# Fitting a minibinder to a TetR-type helix-turn-helix surface

The site on this HTH tetR-type domain-containing protein posed a problem of mixed chemistry. A tyrosine and small hydrophobic side chains lay among hydroxyl, amide and basic groups, so a binder had to cover nonpolar surface while replacing the hydrogen bonds that polar atoms would otherwise make with water.

Target sequence: MVRAGLTTERLVRAGAELADEVGFDQVTVSALARRFDVKVASLYSHVRNSHDLKTRIALLALEELADRAADALAGRAGKDALTALANVYRDYARGHPGRYAAAQLRLDPATAAASAGVRHAQLTRAVLRGYDLTGTDQTHAVRLLGSVFHGYVGLEMGGGFDHSAPDTQETWERTLDALDALLRNWPTPS

Starting minibinder, 84 residues: MKPVEEMNADEIIEFLKGPLQDLQAGYDPPEEFADLLKEVFKGNADSQKVQDATREIYRIGKEHVLAVEGPEFVDKAFNDPDLE

The two are predicted to dock like this:
């Protein structure tokens, strides 16, 4: 940072790295200044406050995740696409736990609309096109998949599966099998 | 953003809103806020406008810490007579 000069982009990336080391909830402008031995005043010239810094880290994480998801989905359909999408989220959370937490930050509507969060919904709908879901059922399925992936990854990272057998990788694979079956046989209202 | 030494008093108040907001949100210990204000104050010894703005923000932060954390925390962090 010192030798190359400080830019807002480099500051935000340094903040993302710090989030992975100490937890997203521990990231503040002052903590970042201490970690990288720079003057706090120079950091506040780049971001308004710690909430602004955390918002920018969230946007970076959403973009990184969307890029990985798009790359993983290319040329895939059906269960292969579902599996690829699911693994992107799980692998990101395991490799970048602070950035994954940042990606869950609640954004105001204007910021969310301009974020890569829109791409995540579009990528999930692309997976769902292979399952013959239409109308509001696509929206319901997007919410179902998001809920299952977030819940599983959160519990796994928190040690929630550490007290029982079988291995969590086996359960992850069985979860994807079950989701594939559910999406292929989506219940219709009576 | 321009360097702090080039800012007028209104610009300093705007710049220092960030650290004040972080203090008020509980993100930072009061000592880190106070230390930042001391650095801005010392770095701008030749500008009465900057010193006045820095004192005002320091006072607002001190009042917040007194209200939320109490006089023990104020005494520990807000102990620079030049900023009083």
């Amino acid at each position: 940072m010192v030798r190359a000069g400080l830019t807002t982009e480099r500051l935000v990336r340094a903040g993302a790295e710090l989030a992975d080391e100490v937890g997203f909830d521990q990231v503040t402008v002052s903590a970042l200044a201490r970690r990288f031995d720079v003057k706090v005043a120079s950091l506040y010239s780049h971001v308004r406050n710690s909430h602004d810094l955390k918002t920018r880290i969230a946007l970076l994480a959403l973009e990184e995740l969307a890029d990985r998801a798009a790359d993983a989905l290319a040329g895939r359909a059906g269960k292969d696409a579902l599996t690829a999408l699911a693994n992107v989220y799980r692998d990101y959370a395991r490799g970048h736990p602070g950035r994954y937490a940042a990606a869950q930050l609640r954004l105001d509507p204007a910021t969310a609309a301009a974020s890569a969060g829109v791409r995540h919904a579009q990528l999930t709908r692309a997976v769902l096109r292979g399952y013959d879901l239409t109308g509001t059922d696509q929206t319901h399925a997007v919410r179902l998949l998001g809920s299952v992936f977030h819940g599983y990854v959160g519990l796994e990272m928190g040690g929630g599966f550490d007290h029982s057998a079988p291995d969590t990788q086996e359960t992850w694979e069985r979860t994807l099998d079950a989701l594939d079956a559910l999406l292929r046989n989506w219940p219709t209202p009576s | 953003m321009k360097p702090v030494e080039e800012m007028n008093a209104d610009e300093i108040i705007e710049f220092l809103k960030g650290p004040l907001q972080d203090l008020q949100a509980g993100y930072d210990p009061p000592e880190e806020f106070a230390d930042l204000l001391k650095e801005v104050f010392k770095g701008n010894a030749d500008s009465q406008k900057v010193q006045d703005a820095t004192r005002e923000i320091y006072r607002i932060g001190k009042e917040h810490v007194l209200a939320v954390e109490g006089p023990e925390f104020v005494d520990k962090a807000f102990n620079d007579p030049d900023l009083e």

All structures and outcomes here were computed, with each verdict resting on a prediction rather than a laboratory measurement. Each variant was built from the incumbent, the best design up to that point, and compared with it.

## F15Y

F15Y, in the binder's first helix, was predicted to be advantageous and was kept. Phenylalanine had rested against target A41 and Y44. Tyrosine preserved that packing, reached target S45 and hydrogen-bonded to the A41 backbone. The added hydroxyl plausibly anchored the ring, although binder D28 lost a hydrogen bond to target S30 and binder E32 a salt bridge with target R34.

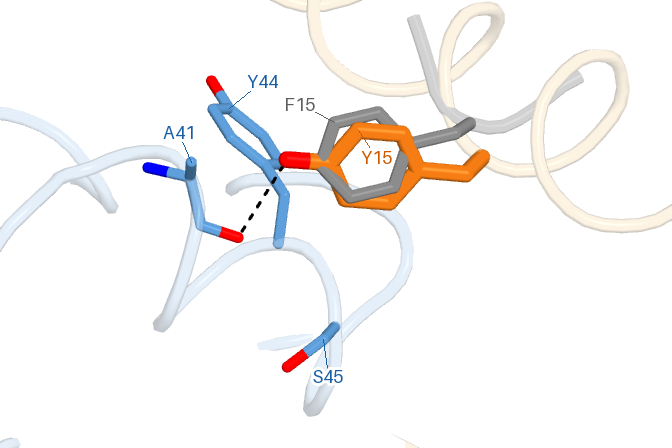
F15Y beside target A41, Y44 and S45, with the old side chain gray, the new one orange and target residues blue. In every panel, a dashed line is a polar contact in that particular model; the discussion ignores those that don't recur across predictions.

## L36Y

L36Y, in the second helix, came out behind in the prediction, so leucine stayed. It had lain against target A41 and Y44, whereas the tyrosine variant could not be placed reliably. The larger ring may have been hard to accommodate.

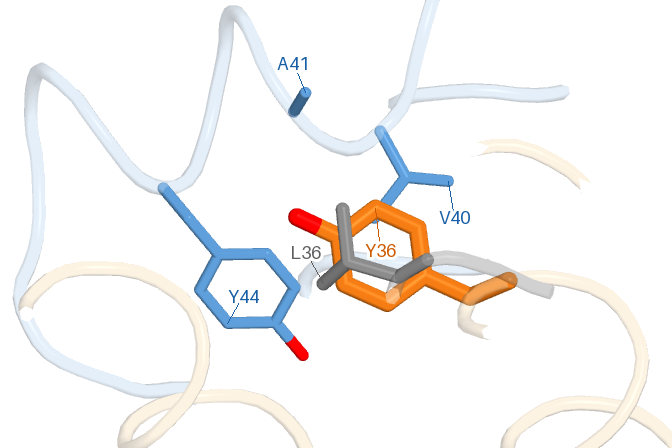
L36Y with target V40, A41 and Y44.

## Y27D

Computed binding went up sharply with Y27D, which joined the incumbent. In the loop after the first helix, tyrosine had contacted target T28 and S50; aspartate retained only T28. Elsewhere, binder E32 regained its salt bridge with target R34, and binder L36 reached target V40. A short, acidic side chain may have let the neighboring residues settle better against this partly basic surface.

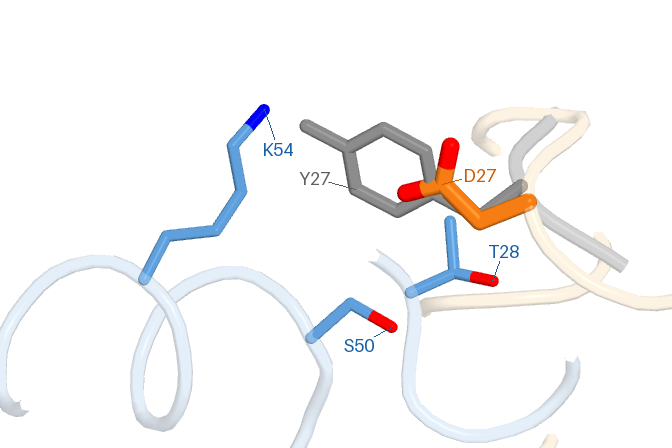
Y27D with target T28, S50 and K54.

## D27M

At the same position, D27M was expected to hurt and was dropped. Methionine touched target T28 just as aspartate had, so the contacts did not explain the difference. That both methionine and tyrosine trailed aspartate suggested a preference for small size or negative charge.

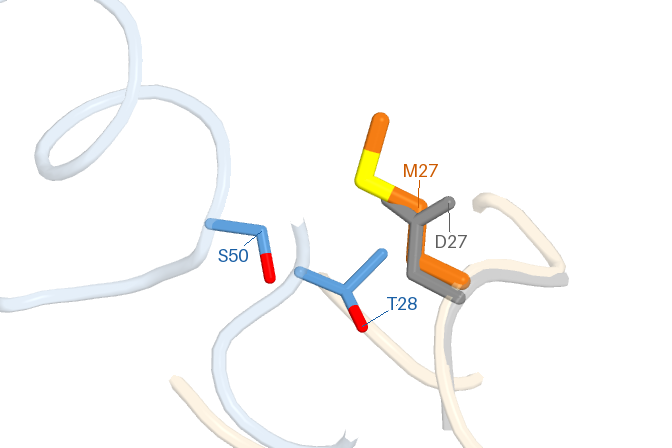
D27M with target T28 and S50.

## M1R

M1R, at the binder's N-terminus, was predicted to be strongly damaging, and the incumbent stood. Methionine had lain across target S45, V47 and R48. Arginine kept S45 and hydrogen-bonded to the target Y44 backbone, while the hydrogen bond to target S30 passed from binder E32 to D28. Positive charge near target R48 may have been unfavorable in this background.

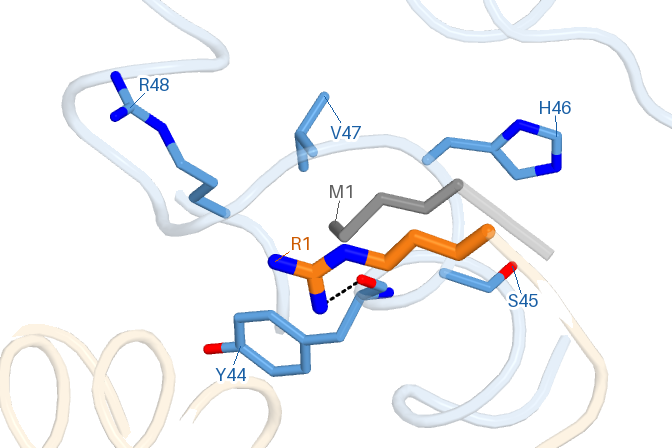
M1R with target Y44, S45, H46, V47 and R48.

## E32L

The prediction tolerated E32L in the second helix, but without a gain it was not adopted. Glutamate's hydrogen bond to target S30 and salt bridge with R34 gave way to leucine packing against target V40. Binder D28 and the D27 backbone picked up hydrogen bonds to target S30, perhaps helping to offset the loss.

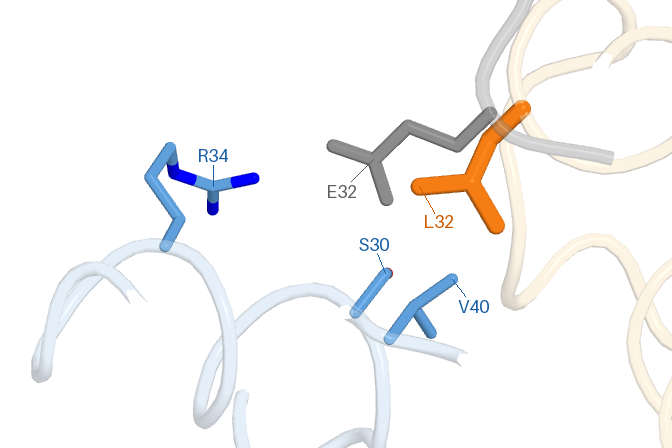
E32L with target S30, R34 and V40.

## L36S

With L36S, computed binding fell steeply, and leucine was retained. It had covered target V40, A41 and Y44, whereas serine only grazed V40; contacts around target S30 also shifted. Taken with the tyrosine result, this suggested that the patch suited a medium-sized hydrophobic side chain.

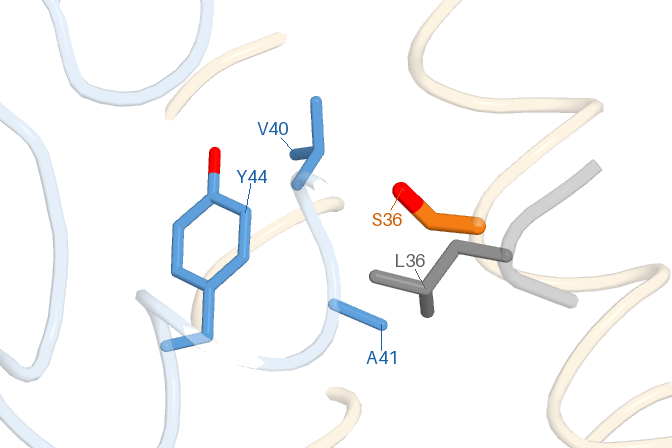
L36S with target V40, A41 and Y44.

## Q21R/L36Y

Q21R/L36Y came out far behind in the prediction and was discarded. In the incumbent, Q21 in the first helix hydrogen-bonded to target N49, and L36 covered the hydrophobic patch. The variant gave no dependable bound structure. L36Y alone had been unfavorable in an earlier background, so the share due to Q21R remained unknown.

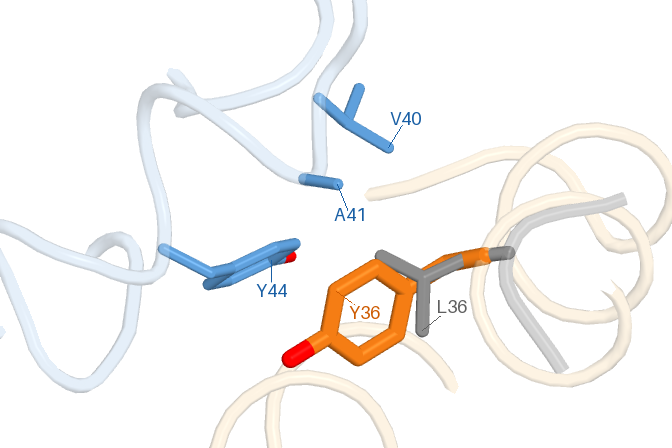
L36Y, from Q21R/L36Y, with target V40, A41 and Y44.

## D22N

D22N, in the first helix, was expected to hurt badly, so aspartate stayed. It had nestled against target Y44, N49 and S50, hydrogen-bonding to Y44 and to both the side chain and backbone of S50. The asparagine variant had no trustworthy placement. Asparagine is nearly the same size, but it removes the charge and swaps an acceptor oxygen for a donor group, which probably disrupted this network.

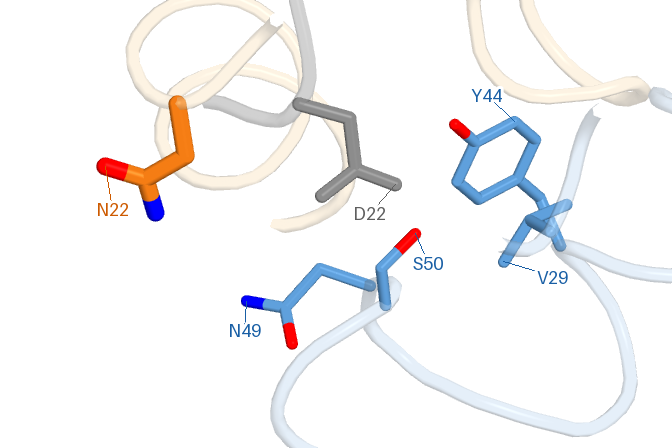
D22N, overlaid on the earlier design's pose, with target V29, Y44, N49 and S50.

## P29T

P29T left computed binding about level and was not carried forward. The loop proline had only brushed target S30 and R34, and threonine made no consistent contact. Binder D28 lost a hydrogen bond to target Y44, and binder L36 its contact with target V40, at no evident cost.

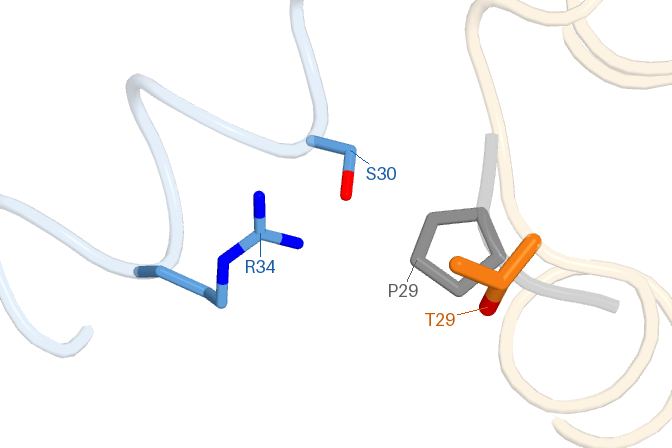
P29T with target S30 and R34.

## M1K/G18W

M1K/G18W was predicted to be severely damaging and was set aside. Binder M1 had contacted target S45, V47 and R48, while G18, in the first helix, lay just within reach of target Y44, R48 and N49. The variant's binding geometry was uncertain. Added charge at the terminus or crowding by tryptophan could have been responsible, but the pair did not separate them.

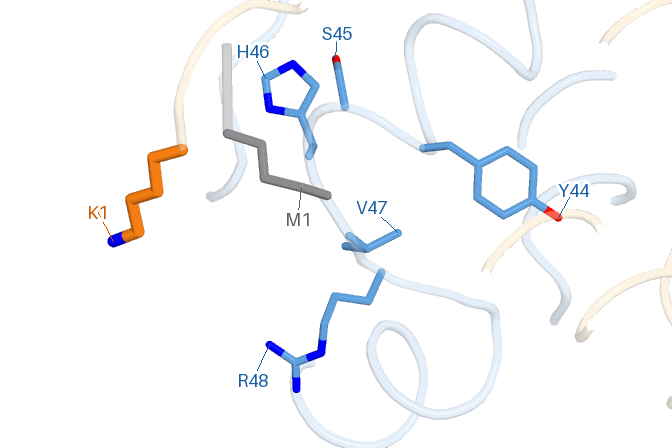
M1K, from M1K/G18W, overlaid on the earlier design's pose, with target Y44, S45, H46, V47 and R48.

## M1G/K17Q

M1G/K17Q came out ahead in the prediction and became the incumbent. Glycine exchanged methionine's packing for glancing contacts with target T8, S45 and H46. Position 17, in the first helix, had no persistent target contact as either lysine or glutamine. The contacts did not explain the gain, and this comparison alone could credit neither substitution.

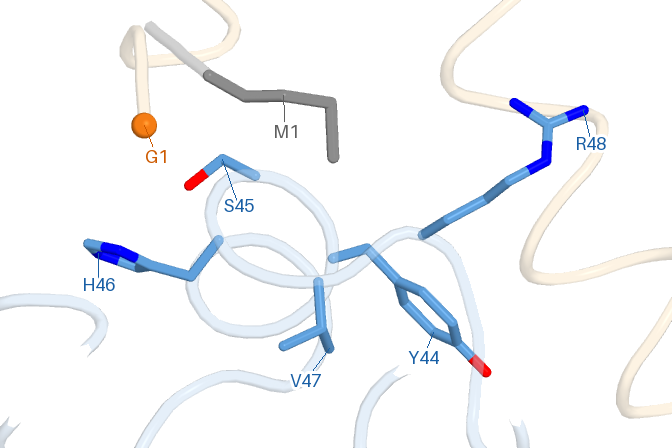
M1G, from M1G/K17Q, with target Y44, S45, H46, V47 and R48.

## K2Y

Computed binding went down with K2Y, in the N-terminal loop, and lysine remained. It had skimmed target S45, whereas tyrosine found no regular partner. So faint a contact offered little explanation for the decline.

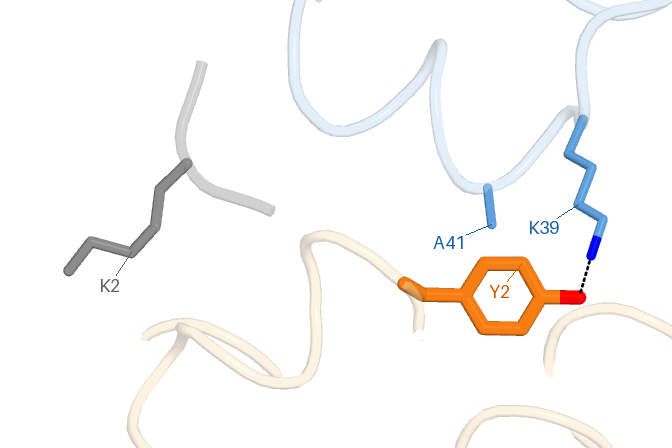
K2Y, with the old binder overlaid on the new pose, near target K39 and A41.

## G18T

G18T was expected to hurt greatly and was rejected. Glycine had sat close to target Y44, R48 and N49, and with threonine the complex could not be modelled with confidence. There was probably little room for a side chain, a reading also consistent with the variant containing G18W.

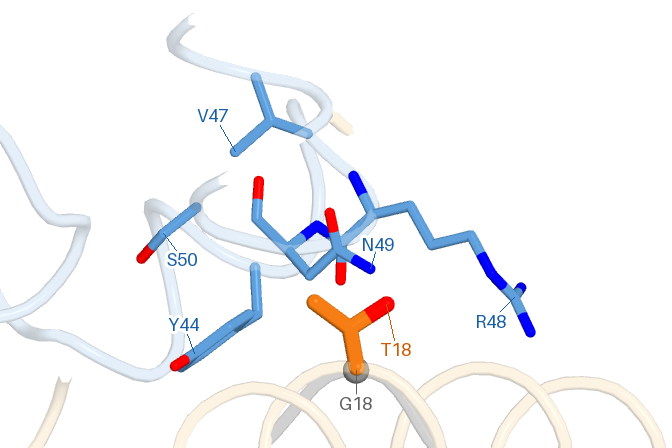
G18T, overlaid on the earlier design's pose, with target Y44, V47, R48, N49 and S50.

## G1R

G1R was predicted to be tolerated, with no advantage to displace glycine. Arginine rested against target S45 and H46, which glycine had only grazed. This variant differed from the much poorer M1R variant only by K17Q, suggesting that removing a positive charge at position 17 helped, at least when position 1 was arginine.

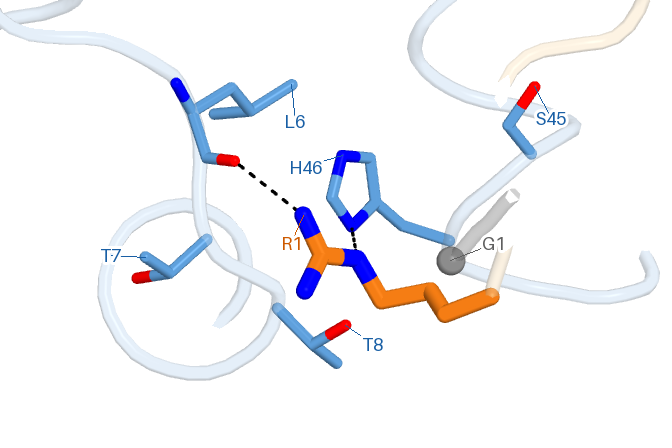
G1R with target L6, T7, T8, S45 and H46.

## D28L

D28L, in the loop between the first and second helices, was expected to help and was adopted. Aspartate had hydrogen-bonded to target Y44; leucine instead packed against target V40 and Y44. It probably extended the hydrophobic cover provided by binder L36, while binder D22 still supplied a hydrogen bond to the target tyrosine.

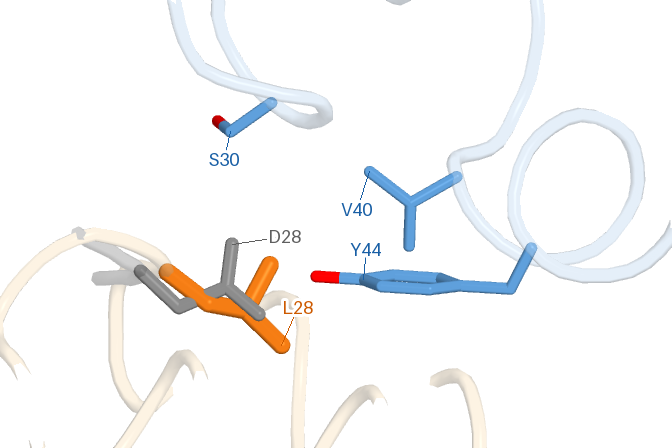
D28L with target S30, V40 and Y44.

## M1G/F15Y/K17Q/Y27D/D28L

The best design overall combined these substitutions and came out far ahead of the start in predicted binding, with a confidently modelled interface.

Final sequence: GKPVEEMNADEIIEYLQGPLQDLQAGDLPPEEFADLLKEVFKGNADSQKVQDATREIYRIGKEHVLAVEGPEFVDKAFNDPDLE

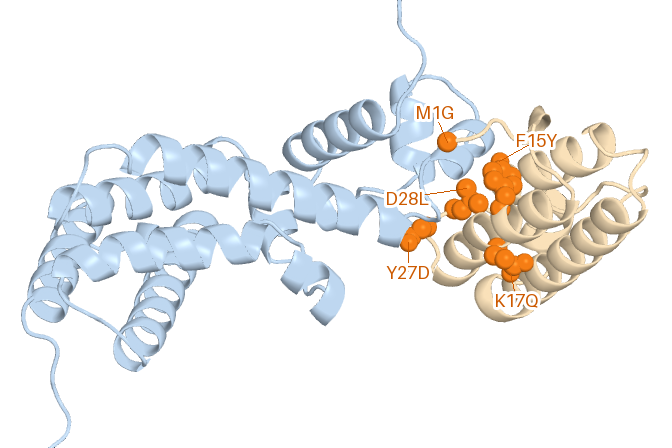
The whole final complex, with the target pale blue, the binder pale orange and side chains that differ from the start as orange spheres.

## What the target wanted from a binder

The predictions favored an interface built around target Y44. On its polar side, they called for aspartate at binder position 22, hydrogen-bonding to target Y44 and S50. On its nonpolar side, they preferred leucines at 28 and 36 over target V40 and Y44, with tyrosine at 15 adding both packing and a bond to the target A41 backbone. Aspartate was preferred at 27, and glycine at 18.

In the final model, binder P19 also lay against target Y44, binder E14 formed a salt bridge with target R48, and binder Q21 hydrogen-bonded to target R48 and N49, although none was varied alone. Binder positions 29 and 32 each accepted a different chemistry.

The predictions argued against neutralizing binder D22, adding bulk at 18, placing large uncharged residues at 27, using tyrosine at 2, or exchanging L36 for a small polar or larger aromatic side chain. They also disfavored a basic residue at position 1 while K17 remained.